Side-chain edits in a nanobody directed at a collagen XX fibronectin type-III domain

A loop arginine, met by acidic side chains from the binder, is the most distinctive residue of this site on a fibronectin type-III domain of the human collagen alpha-1(XX) chain. Neighbouring strands present hydrophobic, polar and acidic groups to the binder, a nanobody (VHH).

Target sequence: SPSQLSMTELPGDAVQLAWVAAAPSGVLVYQITWTPLGEGKAHEISVPGNLGTAVLPGLGRHTEYDVTILAYYRDGARSDPVSLRYTPST

Starting nanobody: QVQLQESGGGLVQAGGSLRLSCTTSGFTFSNIDMSWFRQAPGEEREFVGEIQFFNGLTRYADSVKGRFTISRDNAKNTFYLQMNSLKTEDTAVYYCARFNIRYSNEIDPGAYDPWGQGTQVTVSS

This is the structural model for those sequences.
């Protein structure tokens, strides 16, 4: 699975998620979700497996999210997911 | 609002075929993994098969391999379950559900949200 997840706030209510590439190598796609713990819908994006960062748009201030990433491989295998809880700062 | 809706169930004789549909709304259709489950009376929901969003790969429970096929039609935001060579043991309510990547066990019904309301399939001998 990917590791060492971190979040960096960006202008415009966007946040950058960064991670260390999953082991074993050969990730085709990372799928990332962010889900508010209260009311609201989950959001998802995918990025190519050679990337180690992604920009997550539209996170609401004062809202706690579960942010989850996992890797997909050529044969359809999935890594274990890795999650963190994140609340955008003021 | 996120919604899933199954259709196409009914009564069919053993050996027959049936195609179920699952229409999606409120998702980015091309970014979701979807699964079919079924539930017979008095039993837990059982994994039937899945289709993965990025590569179109499908996976099936052993009990249905070679008889059931999952597909999707992006223009209609619809997933399908083609069921052939039906047996009386296939009688169940069939559900479609979206895989939630927070969980790692894709055959566990707890790894899915939301669910459709289900469609009844009855296979007579």
């Amino acid at each position: 699975s990917p590791s060492q997840l971190s979040m960096t706030e960006l202008p415009g209510d966007a946040v950058q998620l960064a991670w260390v590439a999953a082991a074993p190598s050969g990730v085709l796609v990372y799928q990332i979700t962010w889900t508010p713990l209260g009311e609201g819908k989950a959001h998802e994006i995918s990025v190519p497996g050679n990337l180690g960062t992604a920009v997550l748009p539209g996170l609401g201030r004062h809202t706690e999210y579960d942010v989850t990433i996992l890797a997909y491989y050529r044969d359809g295998a999935r890594s274990d997911p890795v999650s963190l809880r994140y609340t955008p700062s003021t | 609002q996120v919604q899933l809706q199954e259709s196409g169930g009914g009564l069919v004789q053993a050996g027959g075929s049936l195609r179920l549909s699952c229409t999606t709304s409120g998702f980015t259709f091309s970014n979701i993994d979807m699964s079919w489950f079924r539930q017979a009376p008095g039993e837990e929901r059982e994994f039937v098969g899945e289709i993965q969003f990025f590569n179109g790969l499908t996976r099936y429970a052993d009990s249905v391999k070679g008889r059931f096929t999952i597909s999707r039609d992006n223009a209609k935001n619809t997933f399908y379950l083609q069921m052939n060579s039906l047996k009386t043991e296939d009688t169940a309510v069939y559900y479609c559900a979206r895989f939630n990547i927070r969980y790692s066990n894709e055959i566990d019904p707890g790894a899915y949200d939301p669910w459709g309301q289900g469609t009844q399939v009855t296979v007579s001998s």

All structures and binding effects described here, however plausible, are computed rather than measured. Numbering is sequential along each chain and follows no antibody scheme. Each variant is made from, and compared with, the best design so far, called the baseline.

(1) Should N31S be made in CDR1, recognition of the target is expected to continue essentially unaltered. Binder residue 31 hydrogen-bonds to target Gln31 through its backbone, which serine offers just as asparagine does. The starting design remains the baseline.

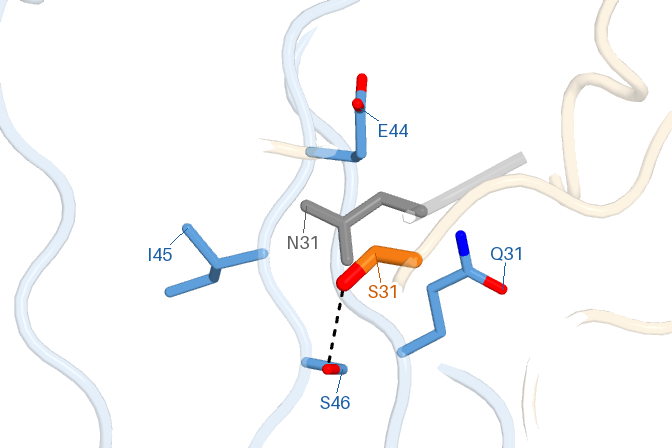
N31S near target Gln31, Glu44, Ile45 and Ser46, with the old side chain in gray, the new one in orange and target residues in blue. In every panel, a dashed line is a polar contact in that particular model; the discussion ignores those that don't recur across predictions.

(2) In terms of predicted binding, I32Y in CDR1 makes the nanobody superior to the baseline. Isoleucine only grazes target Glu44, whereas tyrosine lies against it and forms a hydrogen bond. Binder Asn31 also gains packing and a hydrogen bond with Glu44, and binder Leu57 reaches target Gly76. A longer side chain with a hydroxyl donor probably suits the carboxylate better. The edit is carried forward.

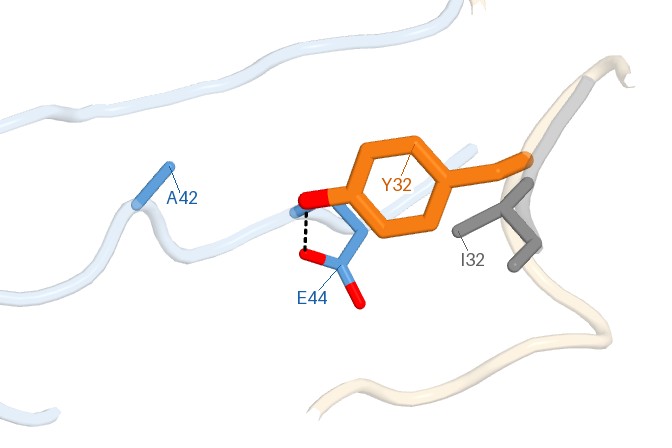
I32Y beside target Ala42 and Glu44.

(3) Modelled binding under F53L in CDR2 is severely impaired. Phenylalanine rests against target Gln31, Ser46 and Tyr72, while the leucine variant cannot be placed reliably on the target. The broad, flat ring may span these strand residues in a way that a smaller, branched group cannot. Phe53 stays.

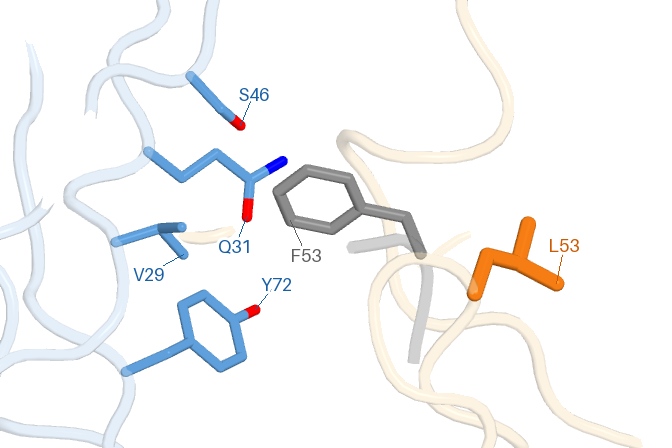
F53L among target Val29, Gln31, Ser46 and Tyr72.

(4) For binding to the target, N31S, now made alongside Tyr32, is predicted to be beneficial. Serine keeps the backbone bond to target Gln31 and the packing against target Glu44. It gives up asparagine's hydrogen bond to Glu44, and binder Thr28 gains one. Since the same edit is neutral in variant 1, its value appears to depend on the neighbouring tyrosine. Ser31 joins the baseline.

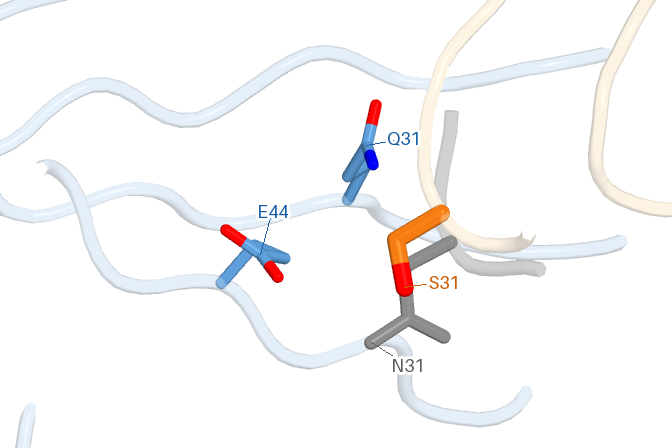
N31S beside target Gln31 and Glu44.

(5) Next to the baseline, the E50D variant in CDR2 is computed to bind worse. Either acid forms a salt bridge with target Arg78. Binder Asp33 gains packing against that arginine, while binder Arg102 loses its packing against target Asp66. The shorter acid may shift the binder slightly to reach its partner, at a cost elsewhere. Glu50 is retained.

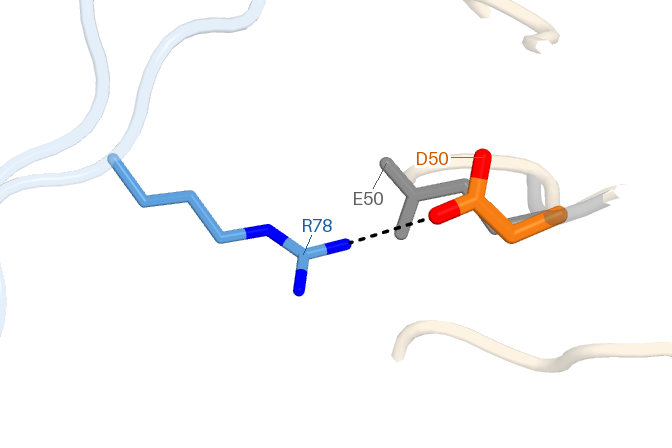
E50D with target Arg78.

(6) Should Q52L be made in CDR2, predicted recognition stays about the same. Glutamine contacts target Tyr72 and Gly76 and hydrogen-bonds to the Gly76 backbone; leucine keeps only the Gly76 packing. A new bond from binder Asn105 to the backbone of target Ser79 may offset the losses. The edit is not adopted.

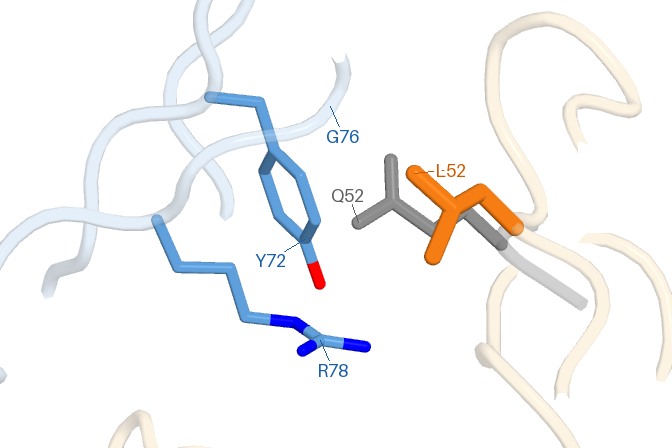
Q52L near target Tyr72, Gly76 and Arg78.

(7) In terms of expected binding, S104L in CDR3 makes the nanobody far inferior to the baseline. Serine sits at the margin of contact with target Asp80 and Pro81, and with leucine no dependable binding arrangement emerges. A bulky nonpolar group may fit poorly beside this acidic stretch of loop. Ser104 stays.

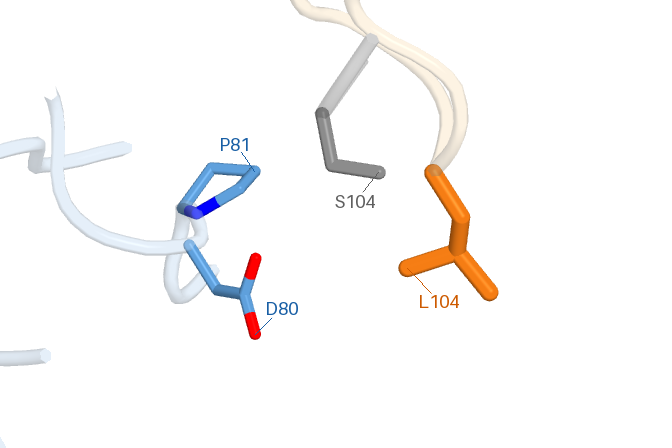
S104L laid onto the earlier design's pose, beside target Asp80 and Pro81.

(8) Binding under F54R in CDR2 is predicted to be greatly impaired. Phenylalanine covers a hydrophobic patch formed by target Leu28, Val29 and Tyr72, whereas the position of the arginine variant is uncertain. A charge is probably costly to bury on this patch. The baseline is unchanged.

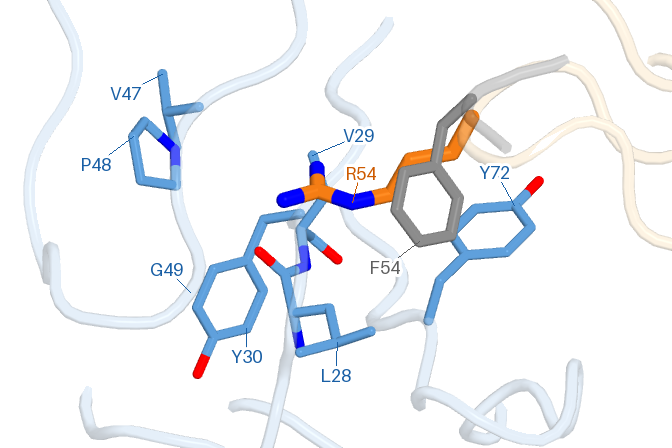
F54R laid onto the earlier design's pose, with target residues including Leu28, Val29 and Tyr72.

(9) For modelled binding, I107V in CDR3 is neutral. Neither side chain makes a lasting contact with the target, which likely explains why trimming it matters little. Ile107 is kept.

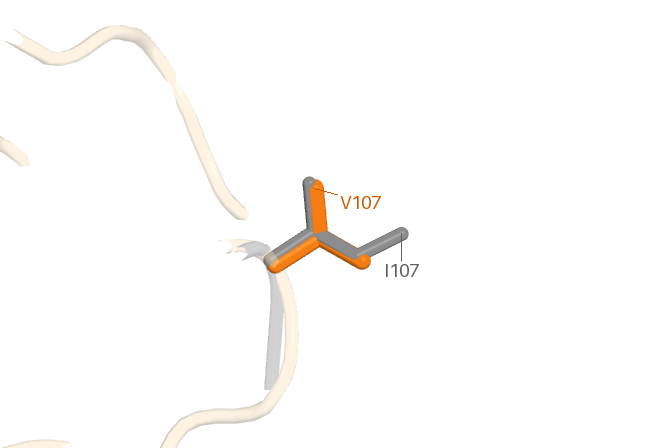
I107V, with no target residue close enough to be drawn.

(10) Next to the baseline, the F53Q variant is expected to bind far worse. The ring that lies on target Gln31, Ser46 and Tyr72 gives way to an amide, and no trustworthy model of the complex results. With neither leucine nor glutamine able to substitute, the position appears to need aromatic shape. Phe53 is retained.

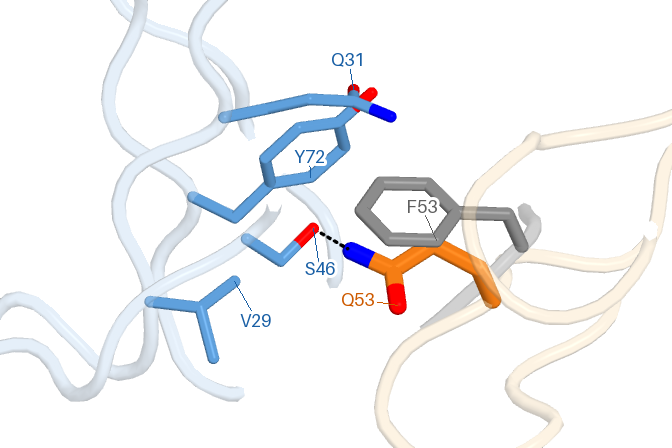
F53Q among target Val29, Gln31, Ser46 and Tyr72.

(11) Should T28H be made in CDR1, recognition is predicted to change little. Threonine hydrogen-bonds to target Glu44, which histidine merely brushes. That bond seems dispensable, perhaps because binder Ser31 and Tyr32 still engage the glutamate, so it is unlikely to explain variant 4 by itself. The baseline keeps Thr28.

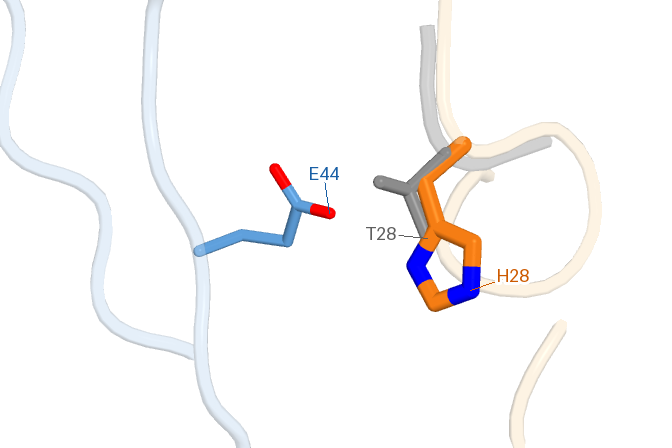
T28H beside target Glu44.

(12) In terms of computed binding, F54I leaves the nanobody on par with the baseline. Isoleucine still meets target Val29 and Tyr72 but not Leu28, and binder Phe53 loses contact with target Ser46. Set against the arginine result, this suggests that position 54 needs hydrophobicity more than a ring. The edit is not carried forward.

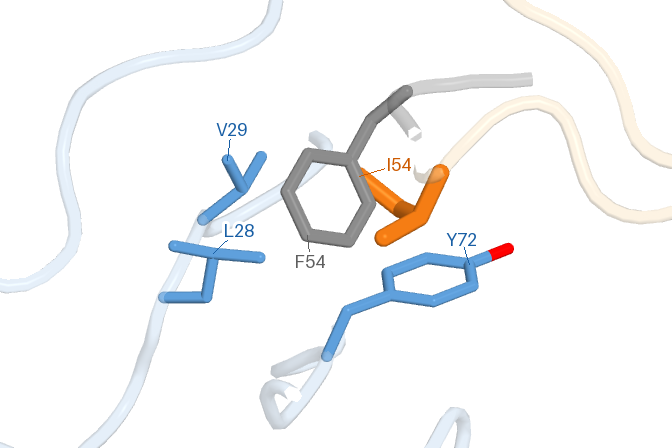
F54I against target Leu28, Val29 and Tyr72.

(13) Predicted binding under I101Y in CDR3 is improved. Isoleucine lies across target Gln31, Thr33, Thr68 and Leu70, and tyrosine keeps these contacts except that with Thr68. The gain therefore involves no new partners; a flat ring with a polar tip may simply fit this partly polar strand surface better. Tyr101 enters the baseline.

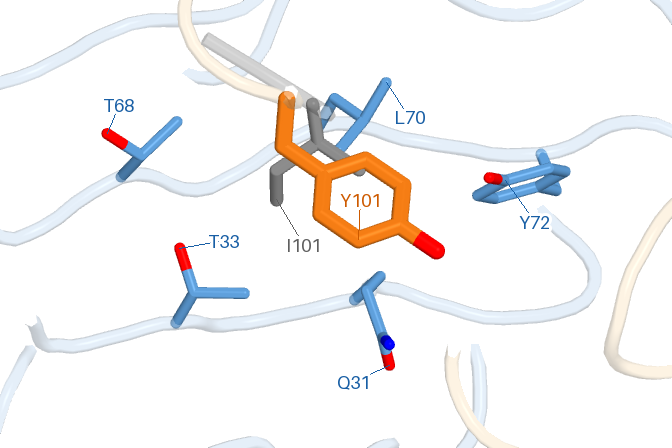
I101Y over target Gln31, Thr33, Thr68, Leu70 and Tyr72.

(14) For binding to the target, L57R in CDR2 is computed to be strongly detrimental. Arginine preserves leucine's packing against target Asp75 and Gly76 and adds hydrogen bonds to the backbone of target Arg74 and Asp75. The contacts do not explain the loss, although added positive charge near target Arg74 and binder Arg59 could contribute. Leu57 stays.

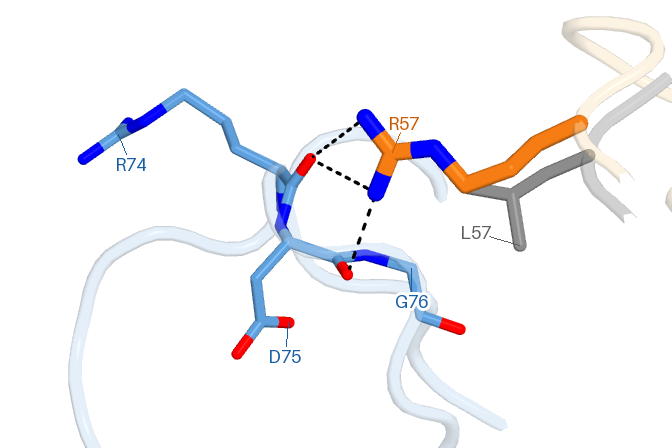
L57R beside target Arg74, Asp75 and Gly76.

(15) Next to the baseline, the R59Y variant in CDR2 is predicted to bind much worse. Arginine bonds to the backbone of target Gly76, despite lying near the like charge of target Arg78. Tyrosine keeps that bond, rests against Gly76 and also bonds to the backbone of target Asp75, while binder Asn105 gains contacts with target Arg78 and Ser79. However, binder Leu57 leaves Gly76, and binder Glu106 loses its salt bridge to Arg78. This wider rearrangement may outweigh the gains, though no single contact clearly accounts for the result. Arg59 is retained.

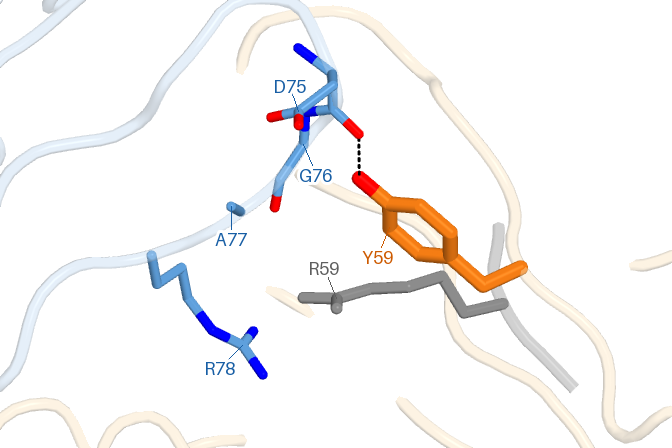
R59Y along target Asp75, Gly76, Ala77 and Arg78.

(16) Should Y101L be made, recognition is expected to deteriorate sharply. Leucine touches target Gln31, Thr33 and Leu70 just as tyrosine does, so the contacts offer no explanation. Since tyrosine is favored over both isoleucine and leucine, its ring or hydroxyl probably matters. The baseline keeps Tyr101.

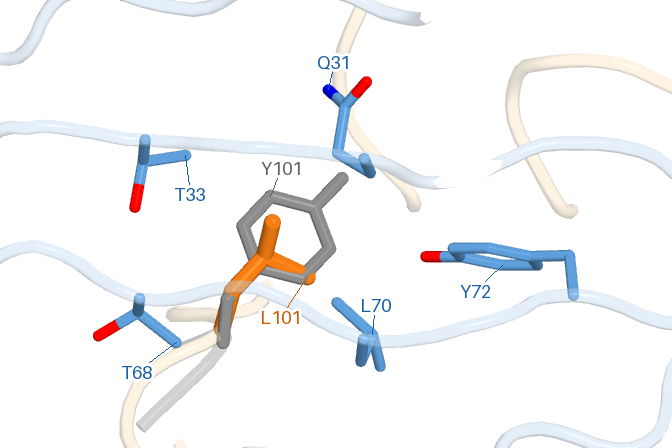
Y101L over target Gln31, Thr33, Thr68, Leu70 and Tyr72.

(17) In terms of modelled binding, E106G in CDR3 leaves the nanobody level with the baseline. Glutamate's packing and salt bridge with target Arg78 give way to a hydrogen bond from the glycine backbone, and binder Tyr101 gains contact with target Tyr72. Binder Asp33 and Glu50 may be enough to balance the arginine's charge. The edit is not adopted.

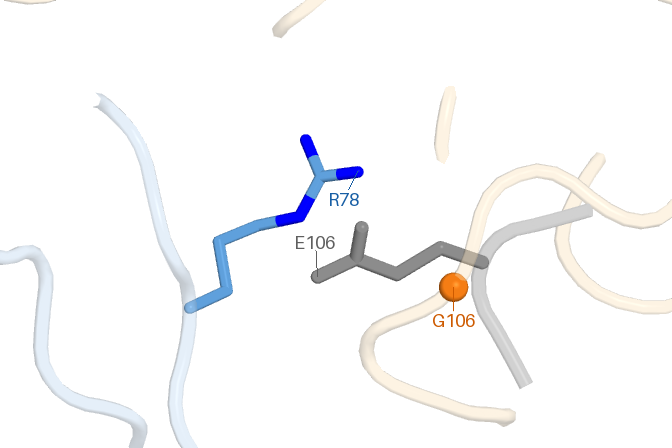
E106G with target Arg78.

(18) For predicted binding, R102F in CDR3 is highly detrimental. Arginine lies against target Asp66 and forms a salt bridge with it, whereas phenylalanine only skims target Thr68, Pro81 and Ser83. Losing the charge pair with so little in return is the likely cause. Arg102 stays.

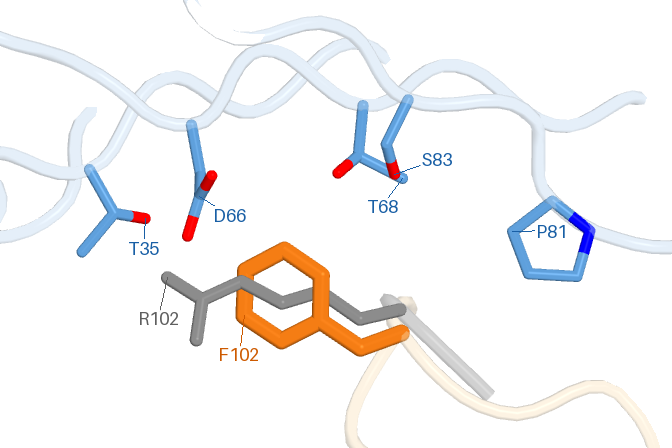
R102F near target Thr35, Asp66, Thr68, Pro81 and Ser83.

The best design overall is variant 13, which carries N31S, I32Y and I101Y. It is predicted to bind far better than the starting nanobody, and its interface is modelled with moderate confidence.

Final nanobody: QVQLQESGGGLVQAGGSLRLSCTTSGFTFSSYDMSWFRQAPGEEREFVGEIQFFNGLTRYADSVKGRFTISRDNAKNTFYLQMNSLKTEDTAVYYCARFNYRYSNEIDPGAYDPWGQGTQVTVSS

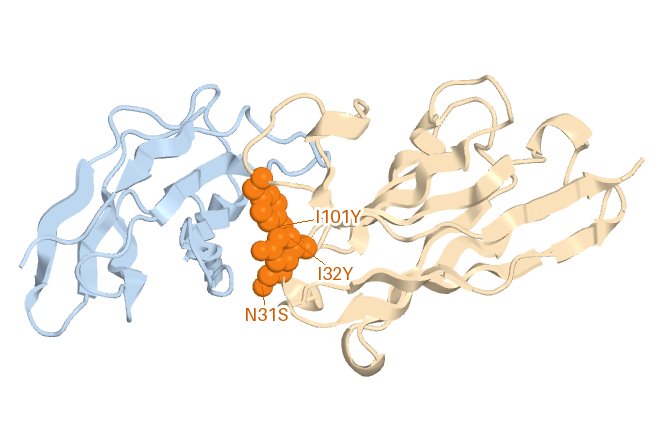
The whole final complex, with the target in pale blue, the binder in pale orange and the side chains that differ from the start as orange spheres.

On the target's strands, the predictions favor aromatic binder residues: Tyr32 against Glu44, Phe53 across Gln31, Ser46 and Tyr72, and Tyr101 over Gln31, Thr33 and Leu70. They prefer serine at binder position 31 once Tyr32 is present, and a hydrophobic group, phenylalanine or isoleucine, at position 54. Among charge pairs, they favor binder Arg102 opposite target Asp66 and the full reach of binder Glu50 toward target Arg78, which binder Asp33 and Phe99, both untested, also contact. Binder Leu57 and Arg59 are best left along the target's Asp75–Gly76 loop, while positions 28, 52, 106 and 107 each tolerate the substitution tried. The changes to avoid in the binder are removing the ring at 53 or 101, placing arginine at 54 or 57, shortening the acid at 50, exchanging arginine for an aromatic residue at 59 or 102, and adding hydrophobic bulk at 104. Additional hydrogen bonds alone are no sign of better predicted binding.